Side-chain swaps in a nanobody designed against ribosomal protein uS9

The target was uS9, a protein of the small ribosomal subunit of Treponema pallidum, and the binder was a nanobody, a single antibody domain.

Target sequence: MKNLGIGTGRRKTAVARVCIRMGNGNVTVNRRDVGAYFPTAEQLRRVREPLFATANERRYDVIVNVYGGGLDGQAGACAHGIARALVRADASNQASLRAGGLLTRDSRMVERKKYGQRGARRRFQFSKR

Starting nanobody: QVQLVESGGGLVQPGGSLRLSCAASGFSISGYEMNWYRQVPGQGLEWVTSILIGGNTHYADSVKGRFTVSRDNPKSTVSLQMNSLKPEDTGVYYCMADNLDDVLDYHWGQGTQVTVSS

Residues are numbered sequentially along each chain, without an antibody numbering scheme. The site on the target included strands carrying Ile6, Thr8, Arg10, Arg17 and Tyr67, a helix carrying Arg84, Val87 and Arg88, and a loop carrying Arg105. The nanobody met the strands mainly through its framework and its first two binding loops, CDR1 and CDR2, while CDR3 reached the helix and the loop. All structures and binding outcomes here were computed, and none was measured.

Step 1 put glutamate in place of Asp98 and arginine in place of Val103, both in CDR3. Asp98 had formed salt bridges with the target's Arg84 and Arg88, while Val103 had rested against target Arg84 and Val87, its backbone hydrogen-bonded to Arg88. In the prediction, the variant looked like a far worse binder than the starting design. No reliable pose emerged, but an added positive charge among the target's arginines was plausibly unwelcome.

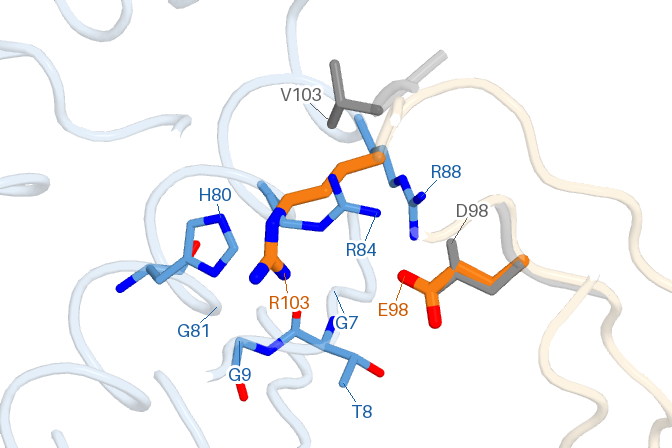
Glu98 and Arg103 are overlaid on the earlier pose near target Arg84 and Arg88, with old side chains gray, new ones orange and target residues blue. Dashes in these pictures mark polar contacts in a single prediction; the text counts only contacts that most of the models share.

Step 2 placed glutamine at Asp98 and phenylalanine at Asp102, a CDR3 residue that only grazed the target arginines bridged by Asp98. The modelled variant behaved as a severely compromised binder. Its placement was uncertain, though losing negative charge opposite a positive surface was a likely cost.

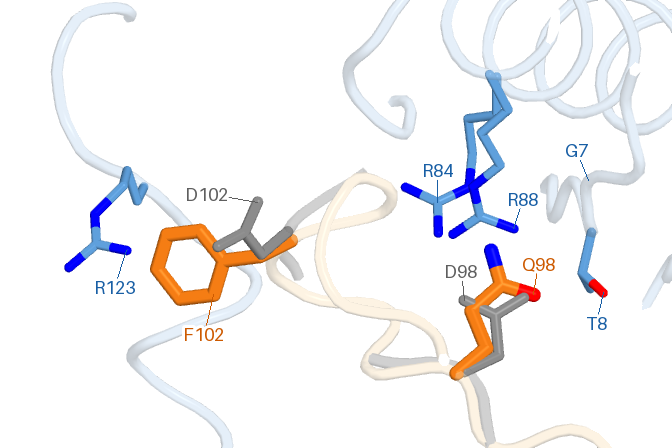
Gln98 and Phe102 are overlaid on the earlier pose near target Arg84 and Arg88.

Step 3 put histidine in place of Asp101, the CDR3 salt-bridge partner of target Arg105, and asparagine in place of the helix-facing Val103. The variant was predicted to perform on par with the starting design. His101 found no steady partner, while Asn103 hydrogen-bonded to target Arg84 and Arg88. The pose shifted, and binder residues 98 to 100 lost their polar links to Arg84, so gains and losses may have cancelled. Neither swap was kept.

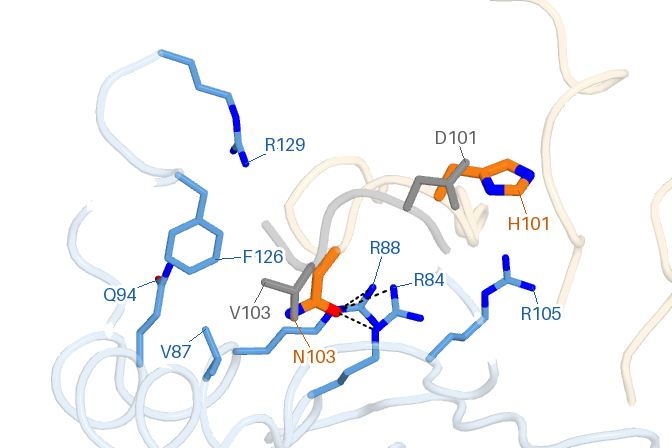
His101 and Asn103 are shown with target Arg84, Arg88 and Arg105.

Step 4 put lysine in place of Glu33 in CDR1 and glycine in place of Asp101. Glu33 had paired with target Arg10 and Arg17, and Asp101 with target Arg105. The computed variant looked like a much poorer binder and had no dependable pose. Reversing one charge and deleting another probably replaced attraction with repulsion.

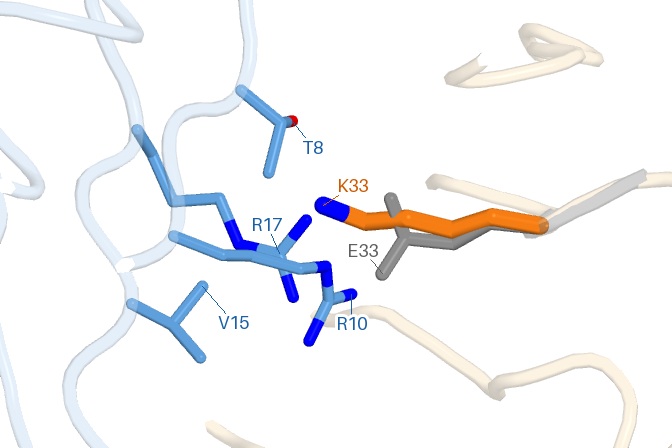
Lys33 is overlaid on the earlier pose near target Arg10 and Arg17.

Step 5 put aspartate in place of Asn35, a CDR1 residue that brushed target Arg17, and leucine in place of Tyr106, a CDR3 residue that lay against target Arg88. The variant behaved as a weaker binder in the prediction, with its contacts unresolved. An aromatic ring can lie along arginine's flat charged group, which leucine may have imitated poorly.

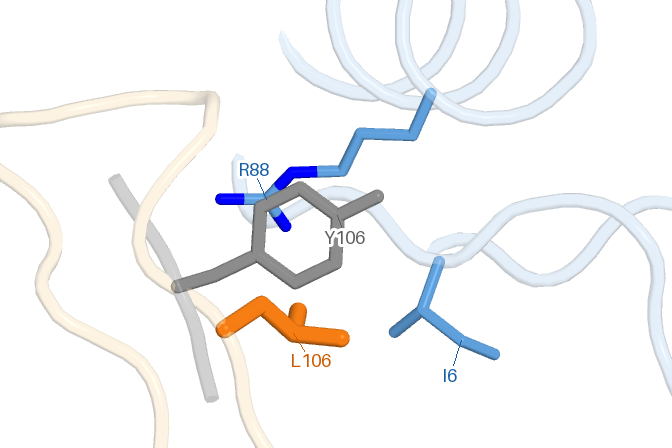
Leu106 is shown with target Ile6 and Arg88.

Step 6 put tyrosine in place of the salt-bridging Asp98 and isoleucine in place of Leu100. This CDR3 leucine had touched target Thr8 and Arg10, with a backbone hydrogen bond to Arg84. The variant was predicted to perform far worse than the starting design. Without a trustworthy pose, the lost charge and altered shapes remained only possible causes.

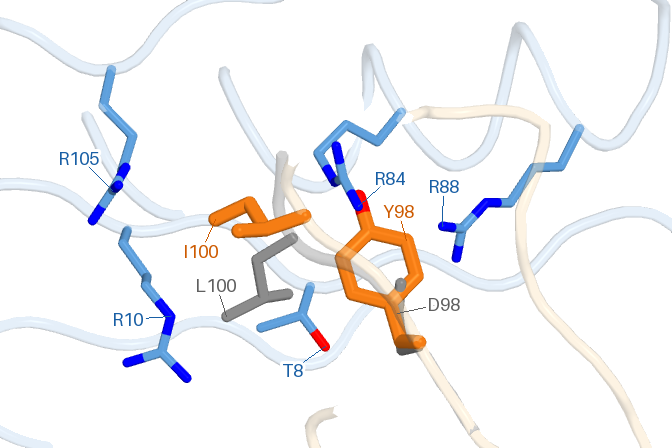
Tyr98 and Ile100 are overlaid on the earlier pose near target Thr8, Arg10, Arg84 and Arg88.

Step 7 put valine in place of His58, which leaned on target Tyr67 from CDR2, and glutamine in place of Val103, beside target Arg84 and Val87. The modelled variant looked like a far weaker binder. It could not be placed with confidence, so contacts could not explain the result.

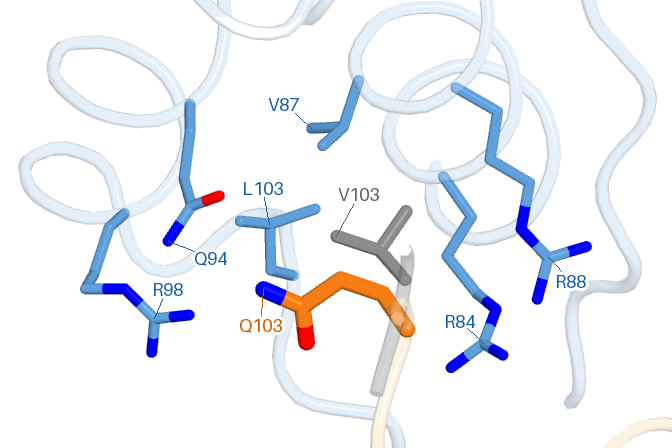
Gln103 is shown with target Arg84, Val87 and Arg88.

Step 8 put asparagine in place of Asp98 and histidine in place of Leu100, both previously linked to target Arg84. The computed variant behaved as a badly compromised binder, again without a clear pose. Asparagine is nearly aspartate's shape but neutral, which hinted that charge mattered, although the histidine could also have been responsible.

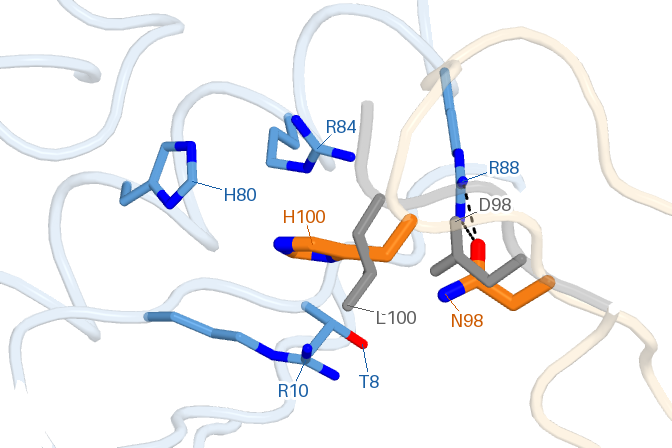
Asn98 and His100 are shown with target Thr8, Arg10, Arg84 and Arg88.

Step 9 made a single swap, aspartate in place of Tyr106, the ring against target Arg88. The variant was predicted to perform worse than the starting design. Its contacts were uncertain, but a short acid apparently could not replace the ring, even beside an arginine.

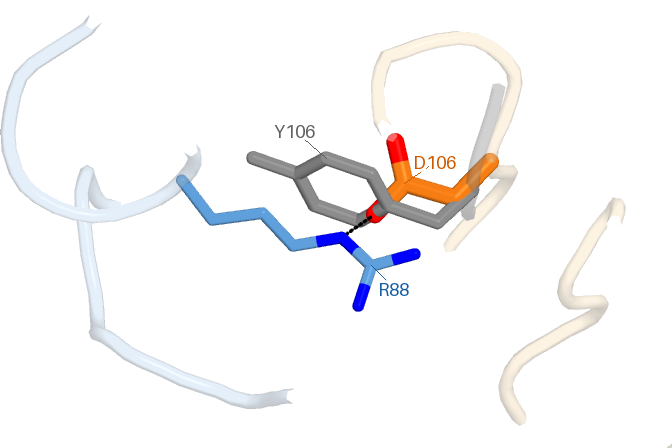
Asp106 is shown with target Arg88.

Step 10 put lysine in place of Ser50, which hydrogen-bonded to target Arg17 from CDR2, and alanine in place of Tyr106, the partner of target Arg88. In the model, this looked like a far worse binder, and no convincing pose appeared. Lysine probably repelled the nearby arginines, while alanine offered little surface for packing.

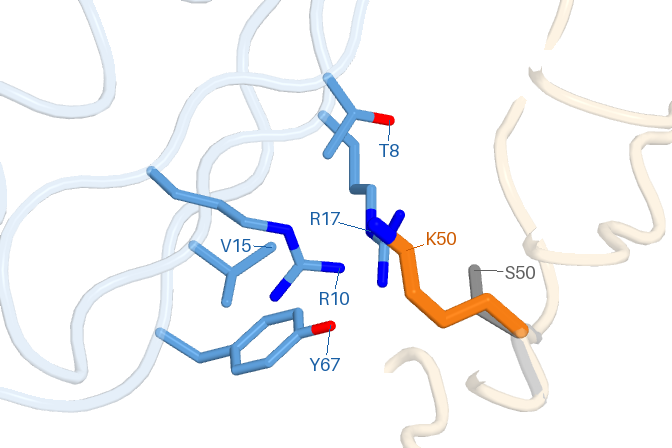
Lys50 is overlaid on the earlier pose near target Arg10 and Arg17.

Step 11 put aspartate in place of Ser50, next to target Arg17, and alanine in place of Val103, on the target helix. The modelled variant behaved as an improved binder and became the best design so far. Asp50 formed salt bridges with target Arg10 and Arg17, while Ala103 kept the valine's contacts. The pose shifted, bringing binder Leu104 against target Val87. Charge pairing was a likely benefit, although the two swaps were not tested separately.

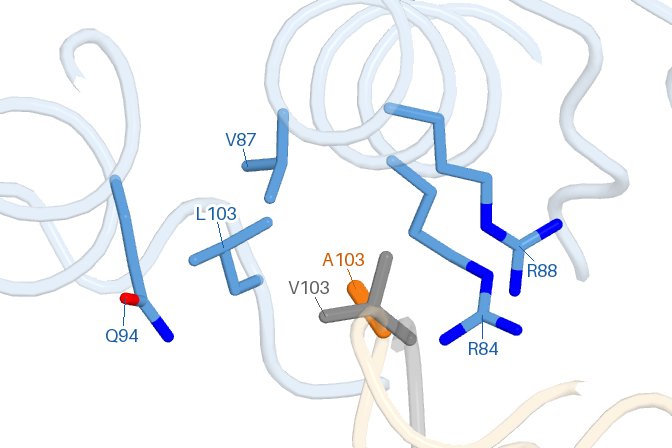
Ala103 is shown with target Arg84, Val87 and Arg88.

Step 12, built on that design, put leucine in place of the salt-bridging Asp50 and tyrosine in place of Asp102, which skimmed target Arg84. The variant was predicted to perform worse than the best design so far. Leu50 made only glancing contact with target Val15, Arg17 and Tyr67, and Tyr102 stayed peripheral. Binder Leu100 gained contact with target Thr8, but this apparently did not make up for the lost salt bridges.

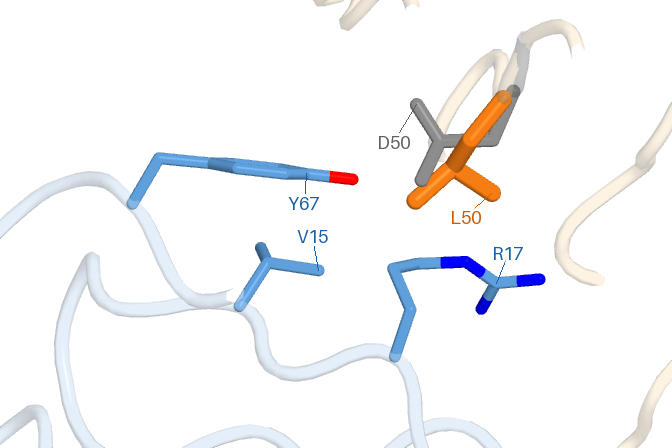
Leu50 is shown near target Val15, Arg17 and Tyr67, with the old binder overlaid on the new pose.

Step 13 put glutamate in place of Tyr106, which still lay against target Arg88. The computed variant looked like a far worse binder. Glu106 did form a salt bridge with Arg88, but the pose moved. The binder lost the bridge from Asp50 to target Arg10, the backbone bond from Leu100 to target Arg84, and the contact of Ala103 with target Val87. An attractive local pairing seemed to come at the expense of the wider fit.

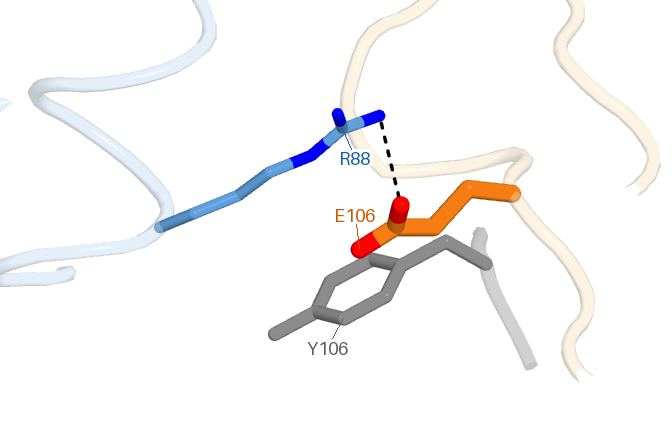
Glu106 is shown with target Arg88.

Step 14 put threonine in place of Leu104, the CDR3 residue resting on target Val87. The variant behaved as a better binder in the prediction, and the swap was carried forward. Thr104 only grazed target Val87 and Gln94, so the contacts did not explain the gain. A smaller, more polar side chain may simply have suited the edge of the interface.

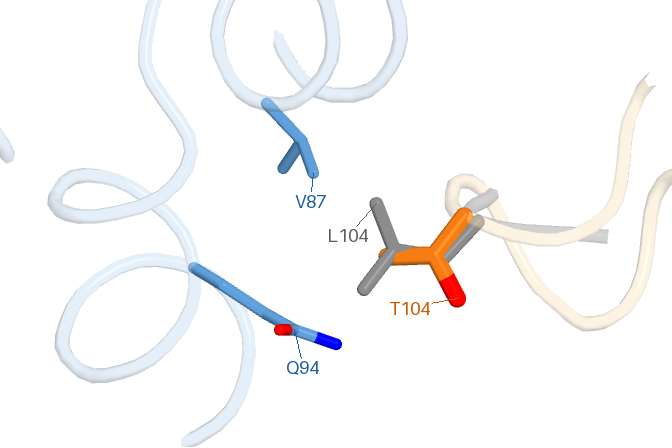
Thr104 is shown with target Val87 and Gln94.

Step 15 put methionine in place of both Leu52 in CDR2 and Leu100. By then Leu52 scarcely reached target Arg10, while Leu100 lay against target Arg10, Arg84 and Arg105. The variant was predicted to perform better and became the best design so far. In a shifted pose, Met52 settled against Arg10, and Met100 added target Thr8 to the leucine's contacts. Methionine is unbranched and flexible, which may have helped either or both residues follow the long arginine side chains.

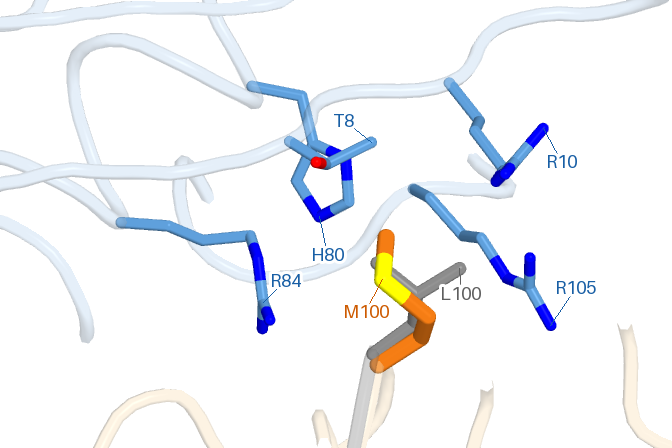
Met100 is shown with target Thr8, Arg10, Arg84 and Arg105.

Step 16 put isoleucine in place of Ala103, against target Arg84 and Val87, and leucine in place of Tyr106, against target Arg88. The modelled variant looked like a much weaker binder than the best design so far. Both new residues kept those partners, but the pose shifted. Although binder His58 gained contact with target Tyr67, Asp50 lost its bridge to target Arg10 and Met100 left target Arg105. Changed shapes at the helix may have displaced contacts farther away.

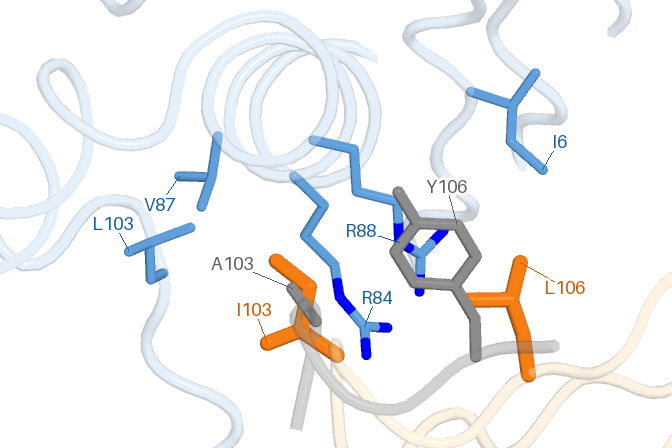
Ile103 and Leu106 are shown with target Arg84, Val87 and Arg88.

Step 17 put tryptophan in place of Asp50, which bridged target Arg10 and Arg17, and glutamate in place of Asp98, which bridged target Arg84 and Arg88. The computed variant behaved as a severely compromised binder. Trp50 spread across the target strands and hydrogen-bonded to Tyr67, while Glu98 kept the bridges and added a hydrogen bond to target Thr8. Binder Asn35 and His58 also gained contacts, though Met52 left target Arg10. The added contacts perhaps could not offset the charge lost at position 50.

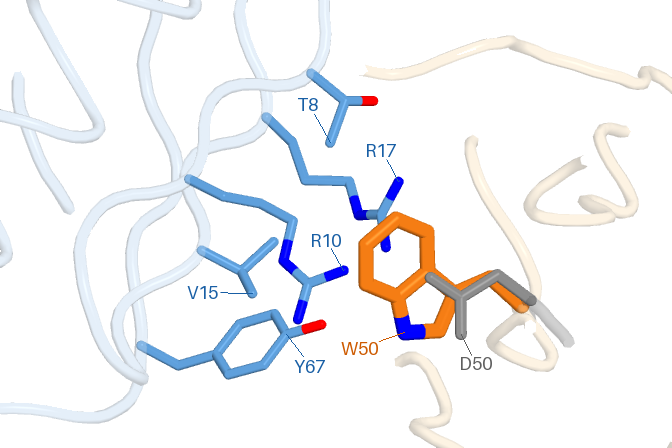
Trp50 is shown with target Thr8, Arg10, Val15, Arg17 and Tyr67.

Step 18 put leucine in place of both Ala103 and Tyr106, which lay along the target helix. The variant was predicted to perform worse than the best design so far. Leu103 kept target Arg84 but lost Val87, and Leu106 stayed on target Arg88. The shifted binder gained contacts with target Arg17, Cys19 and Arg21, but Asp50 and Met52 lost their links to target Arg10, and Met100 its backbone bond to target Arg84. Reshaping the helix contacts again seemed to disturb the rest of the interface.

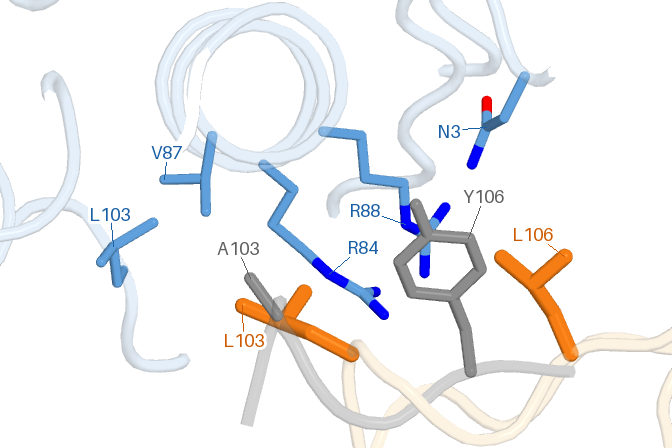
Leu103 and Leu106 are shown with target Arg84, Val87 and Arg88.

The best design overall came from step 15 and carried Asp50, Met52, Met100, Ala103 and Thr104. It was predicted to bind far better than the starting nanobody, with a confidently modelled interface.

Final nanobody: QVQLVESGGGLVQPGGSLRLSCAASGFSISGYEMNWYRQVPGQGLEWVTDIMIGGNTHYADSVKGRFTVSRDNPKSTVSLQMNSLKPEDTGVYYCMADNMDDATDYHWGQGTQVTVSS

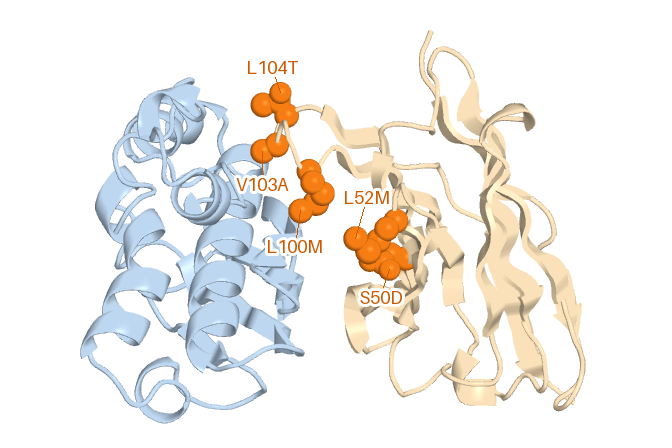
The whole final complex is shown with the target pale blue, the binder pale orange and the side chains that differ from the start as orange spheres.

Taken together, the predictions favored a binder that met this arginine-rich site with well-placed acids. In the final design, Glu33 paired with target Arg10 and Arg105, Asp50 with target Arg10 and Arg17, and Asp98 with target Arg84 and Arg88. Every variant that replaced one of these acids or introduced lysine or arginine fared worse, although each also carried a second swap.

Around those charges, the predictions favored close packing. The framework's Tyr37, Leu45 and Trp108 covered target Ile6 and its Trp47 lay on target Arg17, though none was varied. Flexible methionines at binder positions 52 and 100 fitted around target Arg10, while the backbone of binder residues 99, 100 and 103 hydrogen-bonded to the helix arginines. Along that helix, the favored binder had a small residue at 103, threonine over leucine at 104, and tyrosine at 106. The predictions argued against added positive charge, extra bulk at 103, and trading the ring at 106 for an acid, even one that formed a salt bridge.